# Shaping an antibody against ferrous iron transport protein A

The surface this binder covers on bacterial ferrous iron transport protein A is made of strands, their adjoining loops and a helical edge, with hydrophobic side chains lying among charged ones. The binder is an antibody Fv, the paired variable domains of a heavy and a light chain.

Target sequence: MTQPEITLDQIRSGRTVRVVRIAGGWGIQQRLNQLGIHPADRIEVLRNGILGGPVLIRTHGIDMALGRGMARHVAVTADASKSGKPEADV

Starting design: VH: EVKLQESGPSLVKPSQTLSLTCSVTGDTSSIERLSWIRQFPGNRLEYMGFVSKSGKTFYNPSLKSRISITRDTSKNQYYLDLNSVTTEDTAVYYCANGSLSYWGQGTTVTVSS VL: DIELTQSPATLSVTPGNSVSISCRASQSLDQPGVVAPLFWYQQKSHESPRLLIKYVYILESGIPSRFSGSGSGTDFTLSINSVETEDLAVYFCQQSRQLPYTFGGGTKLEIK

Predicted complex (target, then binder):
């Protein structure tokens, strides 16, 4: 039985999640791959704005401001782990 | 919170090596990269380079042959060495985290005979 | 290196008026799916730079809402609505699109 997946744009600030899969067409998958976002990656959500702004994330020691349209294509495991200390390392 | 503080000599003679220390206190584990930036008289800022937790470095090509950035993990200290200085290396030197959101107070270094 | 050119170099303003500071990059800072890594800093006399705005338009925590940012590609703007006397400072843009990171030459805001 398949449950609805949670996507990166739905993850609150300070949470760390793991990428389960990348949804979407060829172009979306290529762009996320070029950004270094792959299945099994851990992603720390540094800031997720309430009003639909970009999602600030950290992965592989690199920070980026990921557009919400792109973030909706990143299916993640809802992990109870949190970080209350956003630290950006570009 | 994390705090950054630069220390070292305020006067260095031409041709010597400038050596500075950045001391990190507070949440030291949150530093993924430690960066050095300098500010010349007249306000121009120059990014010098970084060292990461894993020991990976980047040096601005303008400084590559003269610069070394290192860390001592047991002391939560980071070091800048700049060889063969001239009066053009006179600046305020800052350490900062990788995103440049936390800066030290800066330390003024004058290169003069 | 990506060169950042700020204009004007100096700006004088009466408190309560609004100002804009321009930052132009020598090449586009855009990247598909992400917001351009363009940042704005404020530096008051005898202080280190203070981060104001991240990723073009995202205010750093604790920064007054009279500060805002906009732009894309090569052209970016810092706006200060209703300038206050405490805003006397030099303002810098900074890019993290590629190493080495670079800063604009600064804009000195003077209060009349």
């Amino acid at each position: 039985m398949t449950q609805p997946e949670i996507t990166l744009d739905q993850i609150r600030s300070g949470r760390t999640v793991r990428v389960v899969r990348i949804a979407g067409g060829w172009g979306i998958q290529q762009r996320l791959n070029q950004l270094g976002i792959h299945p099994a990656d851990r992603i720390e959500v540094l800031r997720n704005g309430i009003l639909g702004g970009p999602v600030l994330i950290r992965t592989h020691g690199i920070d980026m401001a990921l557009g919400r349209g792109m973030a909706r294509h990143v299916a993640v495991t809802a992990d109870a782990s949190k970080s209350g200390k956003p630290e950006a390392d570009v | 919170e994390v705090k950054l503080q630069e220390s070292g000599p305020s006067l260095v003679k031409p041709s010597q090596t400038l050596s500075l220390t950045c001391s990190v206190t507070g949440d030291t584990s949150s530093i993924e990269r430690l960066s050095w930036i300098r500010q010349f008289p007249g306000n121009r800022l120059e990014y010098m380079g970084f060292v990461s937790k894993s020991g990976k470095t980047f040096y601005n090509p303008s400084l590559k042959s003269r610069i070394s950035i290192t860390r001592d993990t047991s002391k939560n200290q980071y070091y800048l060495d700049l060889n063969s200085v001239t009066t053009e290396d006179t600046a305020v030197y800052y350490c900062a985290n990788g995103s440049l959101s936390y800066w030290g107070q800066g330390t003024t270094v004058t290169v003069s005979s | 290196d990506i060169e950042l050119t700020q204009s004007p170099a100096t700006l004088s303003v009466t408190p309560g008026n609004s100002v804009s500071i321009s930052c132009r990059a020598s090449q586009s800072l855009d990247q598909p799916g992400v917001v351009a890594p363009l940042f704005w800093y404020q530096q008051k006399s005898h202080e280190s730079p203070r981060l104001l705005i991240k990723y073009v338009y995202i205010l750093e925590s604790g920064i007054p809402s009279r500060f805002s940012g906009s732009g894309s590609g090569t052209d970016f703007t810092l706006s200060i609505n209703s300038v206050e006397t405490e805003d006397l400072a030099v303002y810098f843009c900074q890019q993290s699109r590629q190493l080495p990171y670079t800063f604009g030459g600064g804009t000195k805001l003077e209060i009349k």

All structures and binding outcomes here are computational estimates, and none has been measured. Binder residues are marked heavy or light and numbered sequentially along each chain, rather than by an antibody convention.

## 1. Heavy S52R

True or false: the heavy S52R variant binds less tightly than the starting design. False; it is predicted to bind more tightly, and becomes the best design so far.

In CDR-H2, serine makes no lasting contact, while the longer arginine just reaches target His60 and Ile62. The pose also shifts: light Ile58 now rests against target Leu56, and light Leu59 makes a backbone hydrogen bond to target Arg47. The benefit may owe more to this repositioning than to arginine's own contacts.

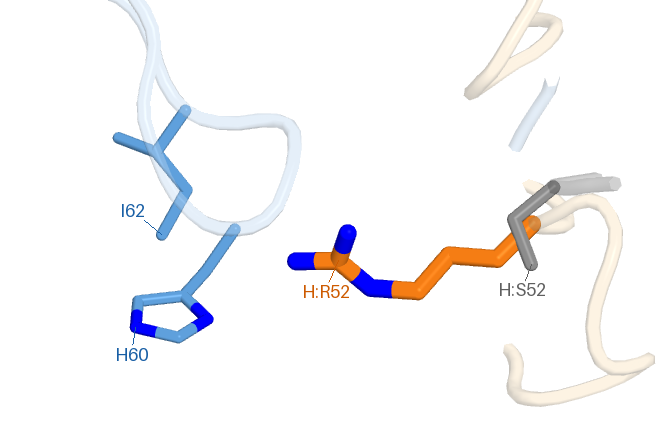
Heavy S52R beside target His60 and Ile62, with the old side chain gray, the new one orange and target residues blue. In every panel, a dashed line is a polar contact in that particular model; the text counts only contacts that most of the models share.

## 2. Light Y57S

Is light Y57S neutral for binding? No, it is predicted to be very detrimental, and tyrosine stays.

This CDR-L2 ring lies against target Pro54, a favorable pairing of aromatic and proline rings. With serine, the complex cannot be modelled reliably, plausibly because so small a side chain leaves the proline uncovered.

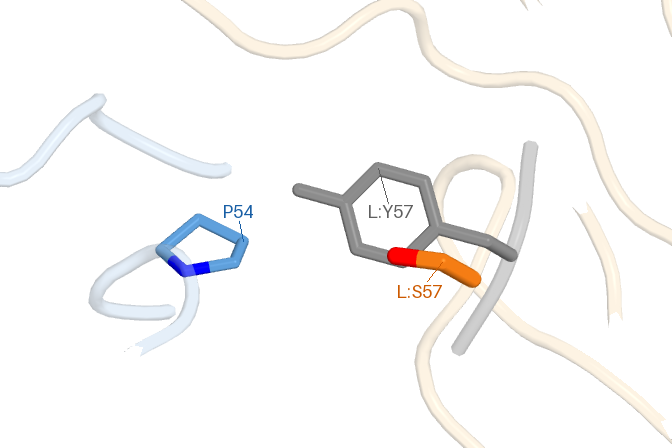
Light Y57S beside target Pro54.

## 3. Heavy S30L

With heavy S30L, would binding suffer? Yes, predicted binding suffers badly, and the change is dropped.

This CDR-H1 serine has no consistent target contact, yet leucine leaves the binding arrangement uncertain. The contacts offer no explanation.

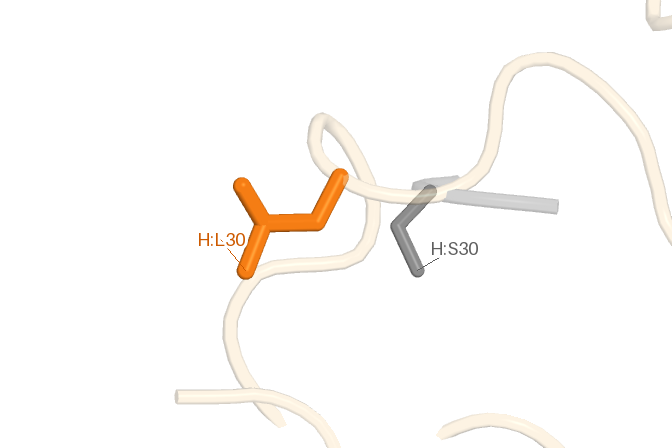
Heavy S30L, with no target residue near enough to draw.

## 4. Heavy E32S

Does heavy E32S outperform the best design so far? No, it is predicted to underperform by a wide margin, so glutamate remains.

The CDR-H1 glutamate only grazes target Gly61 and Val90, and the serine variant has no dependable pose. Such faint contacts hardly account for the loss; glutamate's length or charge may matter indirectly.

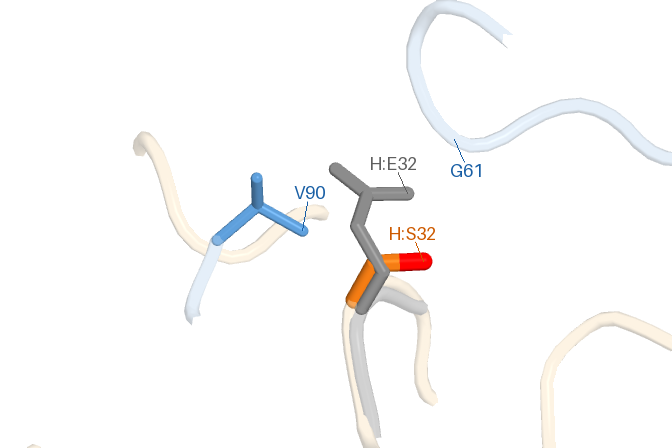
Heavy E32S, laid onto the earlier design's pose, beside target Gly61 and Val90.

## 5. Light Q31R

Would light Q31R give a firmer hold on the target? No, the predicted hold is far weaker, and glutamine is kept.

This CDR-L1 residue brushes target Leu35, and with arginine no convincing pose emerges. A positive charge may be unwelcome beside that leucine, in the helical region that also carries target Arg31.

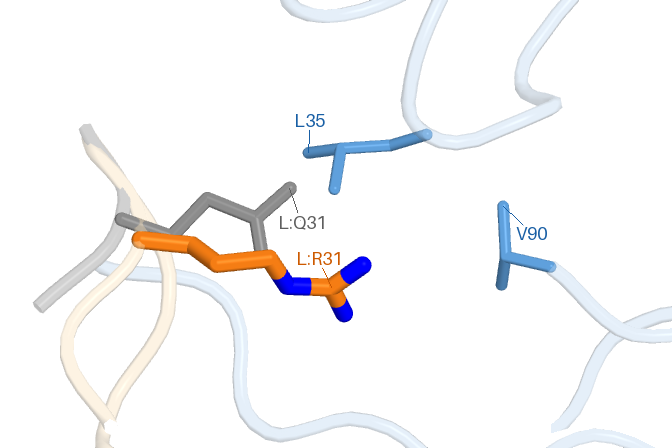
Light Q31R beside target Leu35 and Val90.

## 6. Light A36S

True or false: the light A36S variant binds less tightly than the best design so far. True, according to the prediction, so alanine stays.

Alanine has no steady contact of its own, but serine makes the pose uncertain. The added hydroxyl might disturb CDR-L1, where neighboring light Val34 and Val35 touch the target.

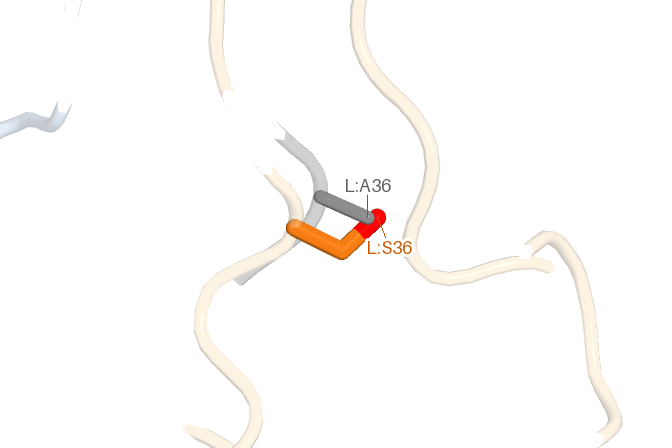
Light A36S, with no target residue close enough to show.

## 7. Light Y57L

Is light Y57L a neutral change? No, it sharply weakens predicted binding and is set aside.

Like serine, leucine gives no trustworthy pose in place of the tyrosine against target Pro54. Hydrophobicity alone seems insufficient, which suggests that the broad, flat ring matters.

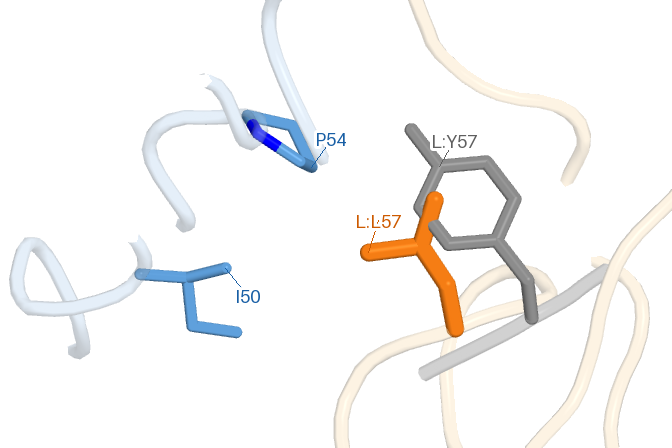
Light Y57L beside target Ile50 and Pro54.

## 8. Light Y55F

If light Y55F were made, would binding suffer? No, predicted binding improves greatly, making this the best design so far.

The CDR-L2 tyrosine sits against target Leu56, Met64 and Ala65. Phenylalanine keeps these contacts and adds target Asp63. Heavy Arg33 also settles against target Gly61 and Ile62 and hydrogen-bonds to the His60 backbone, although light Ile58 leaves target Pro54. Removing the hydroxyl probably lets the ring sit better on this largely nonpolar patch, drawing the heavy chain in.

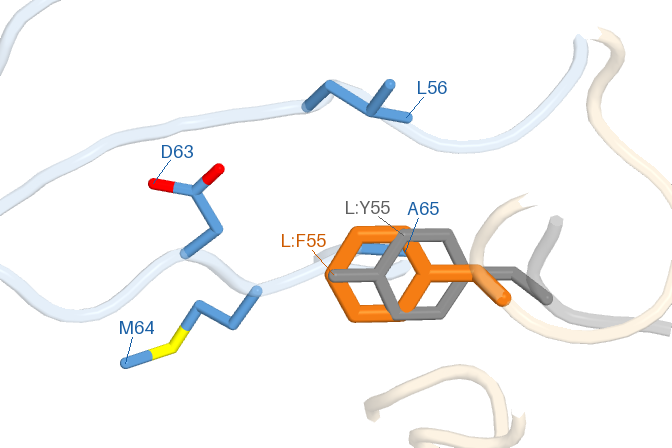
Light Y55F among target Leu56, Asp63, Met64 and Ala65.

## 9. Light F55M

Does light F55M outperform the best design so far? No, it underperforms in the prediction, and phenylalanine is retained.

Methionine touches the same target residues. Heavy Arg52 and Ser99 gain hydrogen bonds to target His60 and Gly61, respectively, but light Val34 loses target Ala65, and light Lys54 nears the similarly charged target Arg58. A flexible chain probably supports this patch less well than a rigid ring.

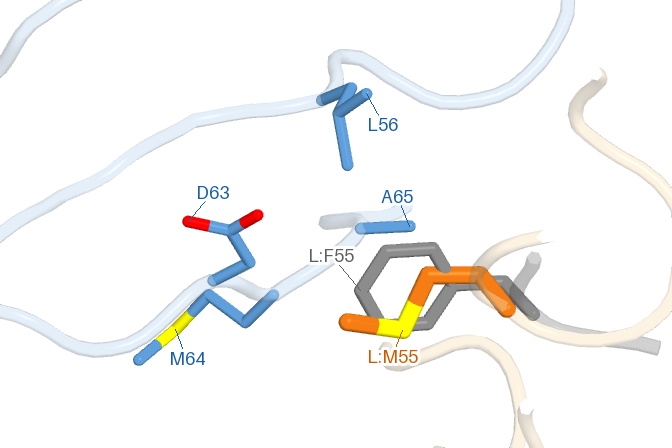
Light F55M among target Leu56, Asp63, Met64 and Ala65.

## 10. Heavy R52I

With heavy R52I, would the binder hold on more firmly? No, less firmly in the model, so arginine stays.

By now, arginine lies against target His60, hydrogen-bonds to its backbone and forms a salt bridge with target Asp89. Isoleucine keeps none of this. Heavy Arg33 also loses target His60 and Gly61, and heavy Ser54 its bond to target Asp89. Since serine is also inferior, this position appears to need reach and hydrogen-bond donors.

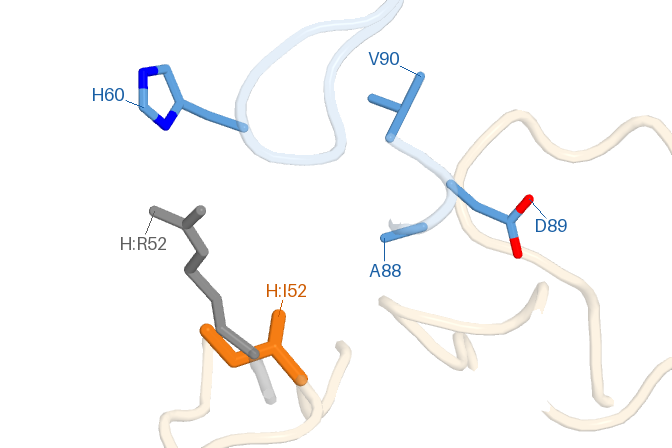
Heavy R52I beside target His60, Ala88, Asp89 and Val90.

## 11. Light K54D

True or false: light K54D loosens binding relative to the best design so far. True; predicted binding is much weaker, and the change is discarded.

This framework lysine leans on target Leu56, which aspartate scarcely reaches. Heavy Arg52 also loses its salt bridge with target Asp89. Lysine's long hydrocarbon stem likely suits the leucine better than a short, charged side chain does.

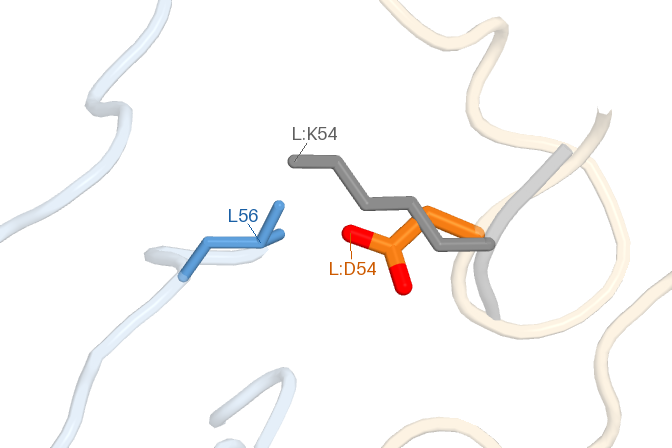
Light K54D beside target Leu56.

## 12. Light I58W

Is light I58W neutral for binding? No, it is computed to be detrimental, and isoleucine remains.

In CDR-L2, isoleucine contacts target Leu56, while tryptophan also covers Arg47 and Pro54. Heavy Arg52 gains a hydrogen bond to target His60, but light Lys54 again approaches positively charged target Arg58. The extra bulk may push the interface into a poorer fit despite the added contacts.

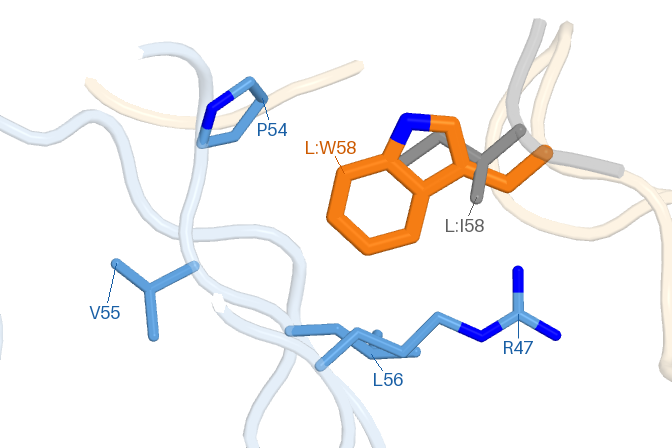
Light I58W beside target Arg47, Pro54, Val55 and Leu56.

## 13. Heavy R33I

Would binding suffer with heavy R33I? No, it is predicted to improve, and this variant becomes the best design so far.

In CDR-H1, isoleucine preserves arginine's packing against target Gly61 and Ile62 while giving up the hydrogen bond to the His60 backbone. A compact hydrophobic side chain may supply the useful contact without the cost of shielding a charge from water.

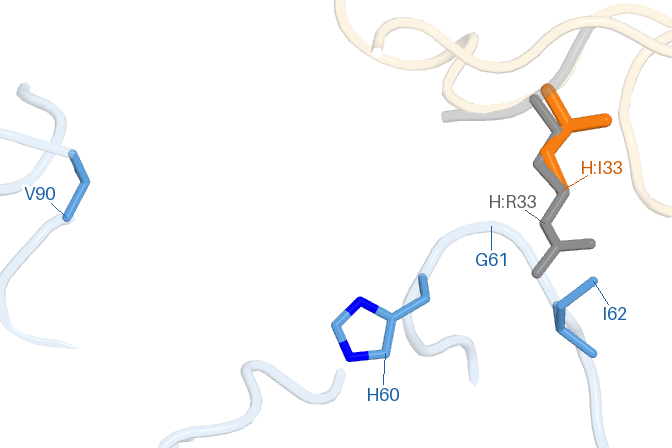
Heavy R33I beside target His60, Gly61, Ile62 and Val90.

## 14. Light P32R

Does light P32R outperform the best design so far? No, they are predicted to perform alike, and proline stays.

The CDR-L1 proline rests against target Arg31. Arginine makes a backbone hydrogen bond to that residue, and light Gln31 now contacts it too, but like charges come close together. These effects may cancel.

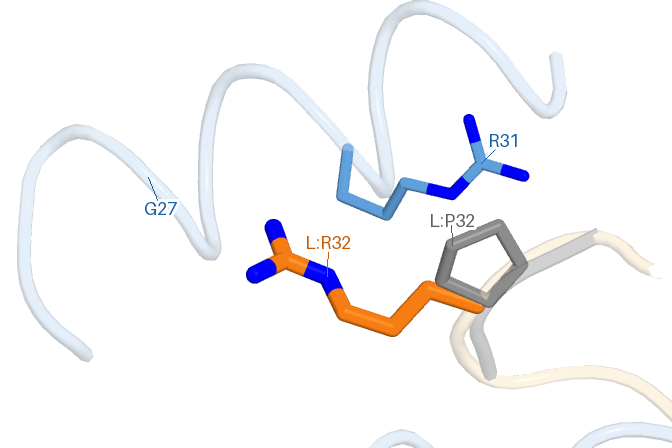
Light P32R beside target Gly27 and Arg31.

## 15. Light F55Y

Would light F55Y strengthen the binder's hold? No, the modelled hold is far weaker, so phenylalanine is kept.

The restored tyrosine hydrogen-bonds to the backbone of target Asp63 and Met64 but no longer packs against Asp63. Light Ile58 returns to target Pro54, while heavy Ile33 loses target Ile62. This largely mirrors the earlier swap, suggesting that the hydroxyl imposes a less favorable seating even when it finds partners.

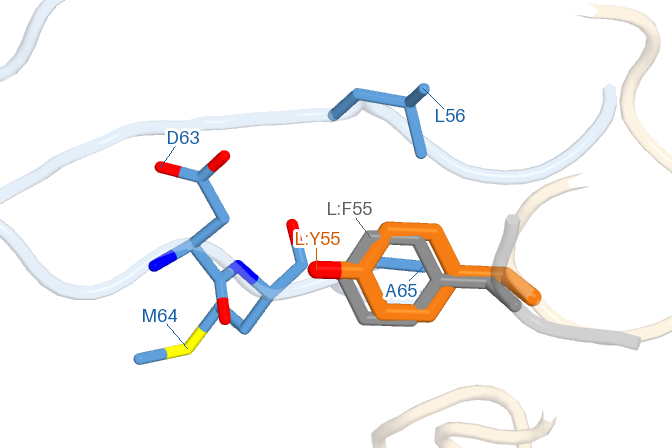
Light F55Y among target Leu56, Asp63, Met64 and Ala65.

## 16. Heavy S99L

True or false: the heavy S99L variant binds less tightly than the best design so far. True, and by a large predicted margin, so serine stays.

Both side chains contact target Asp63 from CDR-H3, so no lost contact explains the result. A bulky hydrophobic group may crowd the carboxylate or cut it off from water.

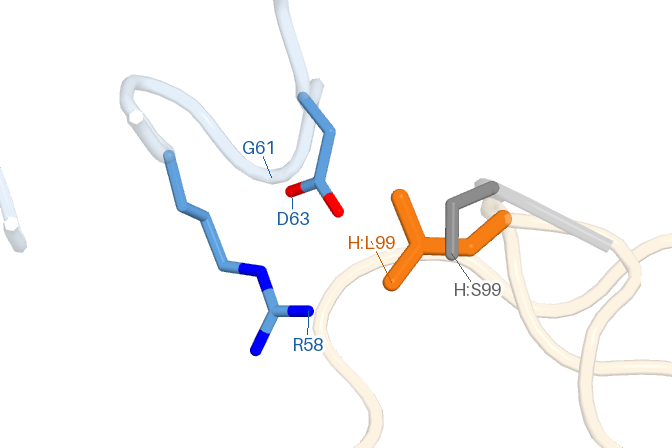
Heavy S99L beside target Arg58, Gly61 and Asp63.

## 17. Light P32A

Is light P32A neutral for binding? Yes, it is predicted to be about neutral, and is not carried forward.

Alanine retains only a glancing touch of proline's contact with target Arg31. With arginine also tolerated, this side chain seems to contribute little.

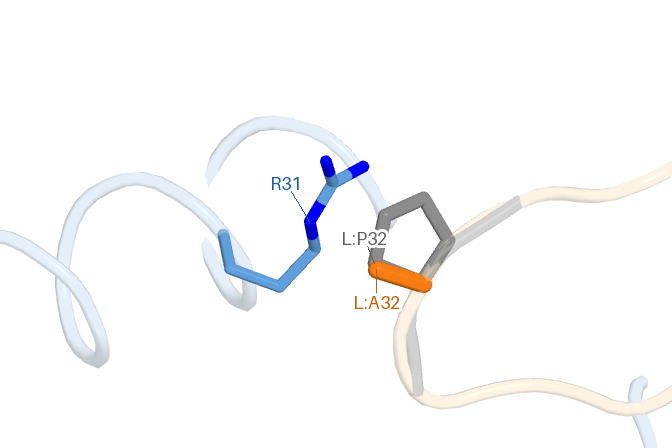
Light P32A beside target Arg31.

## What this target wants from a binder

The best design overall carries heavy S52R + heavy R33I + light Y55F. It has a confidently modelled interface and is predicted to bind far better than the start.

Final design: VH: EVKLQESGPSLVKPSQTLSLTCSVTGDTSSIEILSWIRQFPGNRLEYMGFVRKSGKTFYNPSLKSRISITRDTSKNQYYLDLNSVTTEDTAVYYCANGSLSYWGQGTTVTVSS VL: DIELTQSPATLSVTPGNSVSISCRASQSLDQPGVVAPLFWYQQKSHESPRLLIKFVYILESGIPSRFSGSGSGTDFTLSINSVETEDLAVYFCQQSRQLPYTFGGGTKLEIK

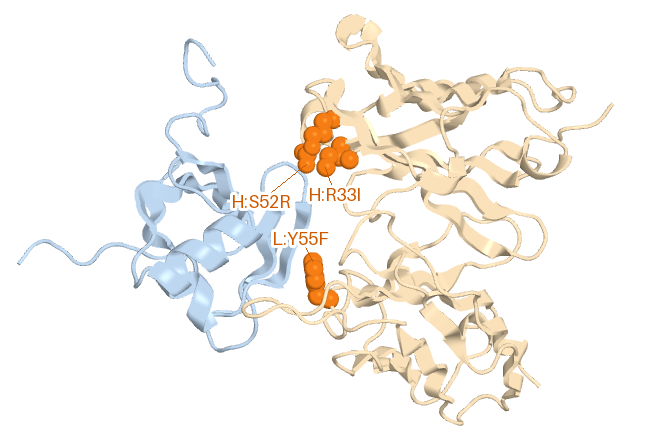
The final complex, with the target pale blue, the binder pale orange and side chains that differ from the start as orange spheres.

The predictions favor a hydrophobic core on the target's strands: light Phe55 over target Leu56, Asp63, Met64 and Ala65, with long light Lys54 and compact light Ile58 also against Leu56. Beside it, aromatic light Tyr57 covers target Pro54. Light Gly33, Val34 and Val35, never varied here, add packing and backbone hydrogen bonds around target Ala65 to Gly67.

On the heavy chain, they favor hydrophobic Ile33 against target Gly61 and Ile62, Arg52 reaching the target's His60 backbone, and small, polar Ser99 beside target Asp63. Heavy Ser30 and Glu32 and light Gln31 and Ala36 are best left as they are on this evidence, while light 32 tolerates variety.

The predictions argue against a hydroxyl or flexible chain at light 55, losing the ring at light 57, a short acid at light 54, and added bulk at light 58 or heavy 99. Extra contacts and hydrogen bonds appear worthwhile only when they preserve the fit of the core.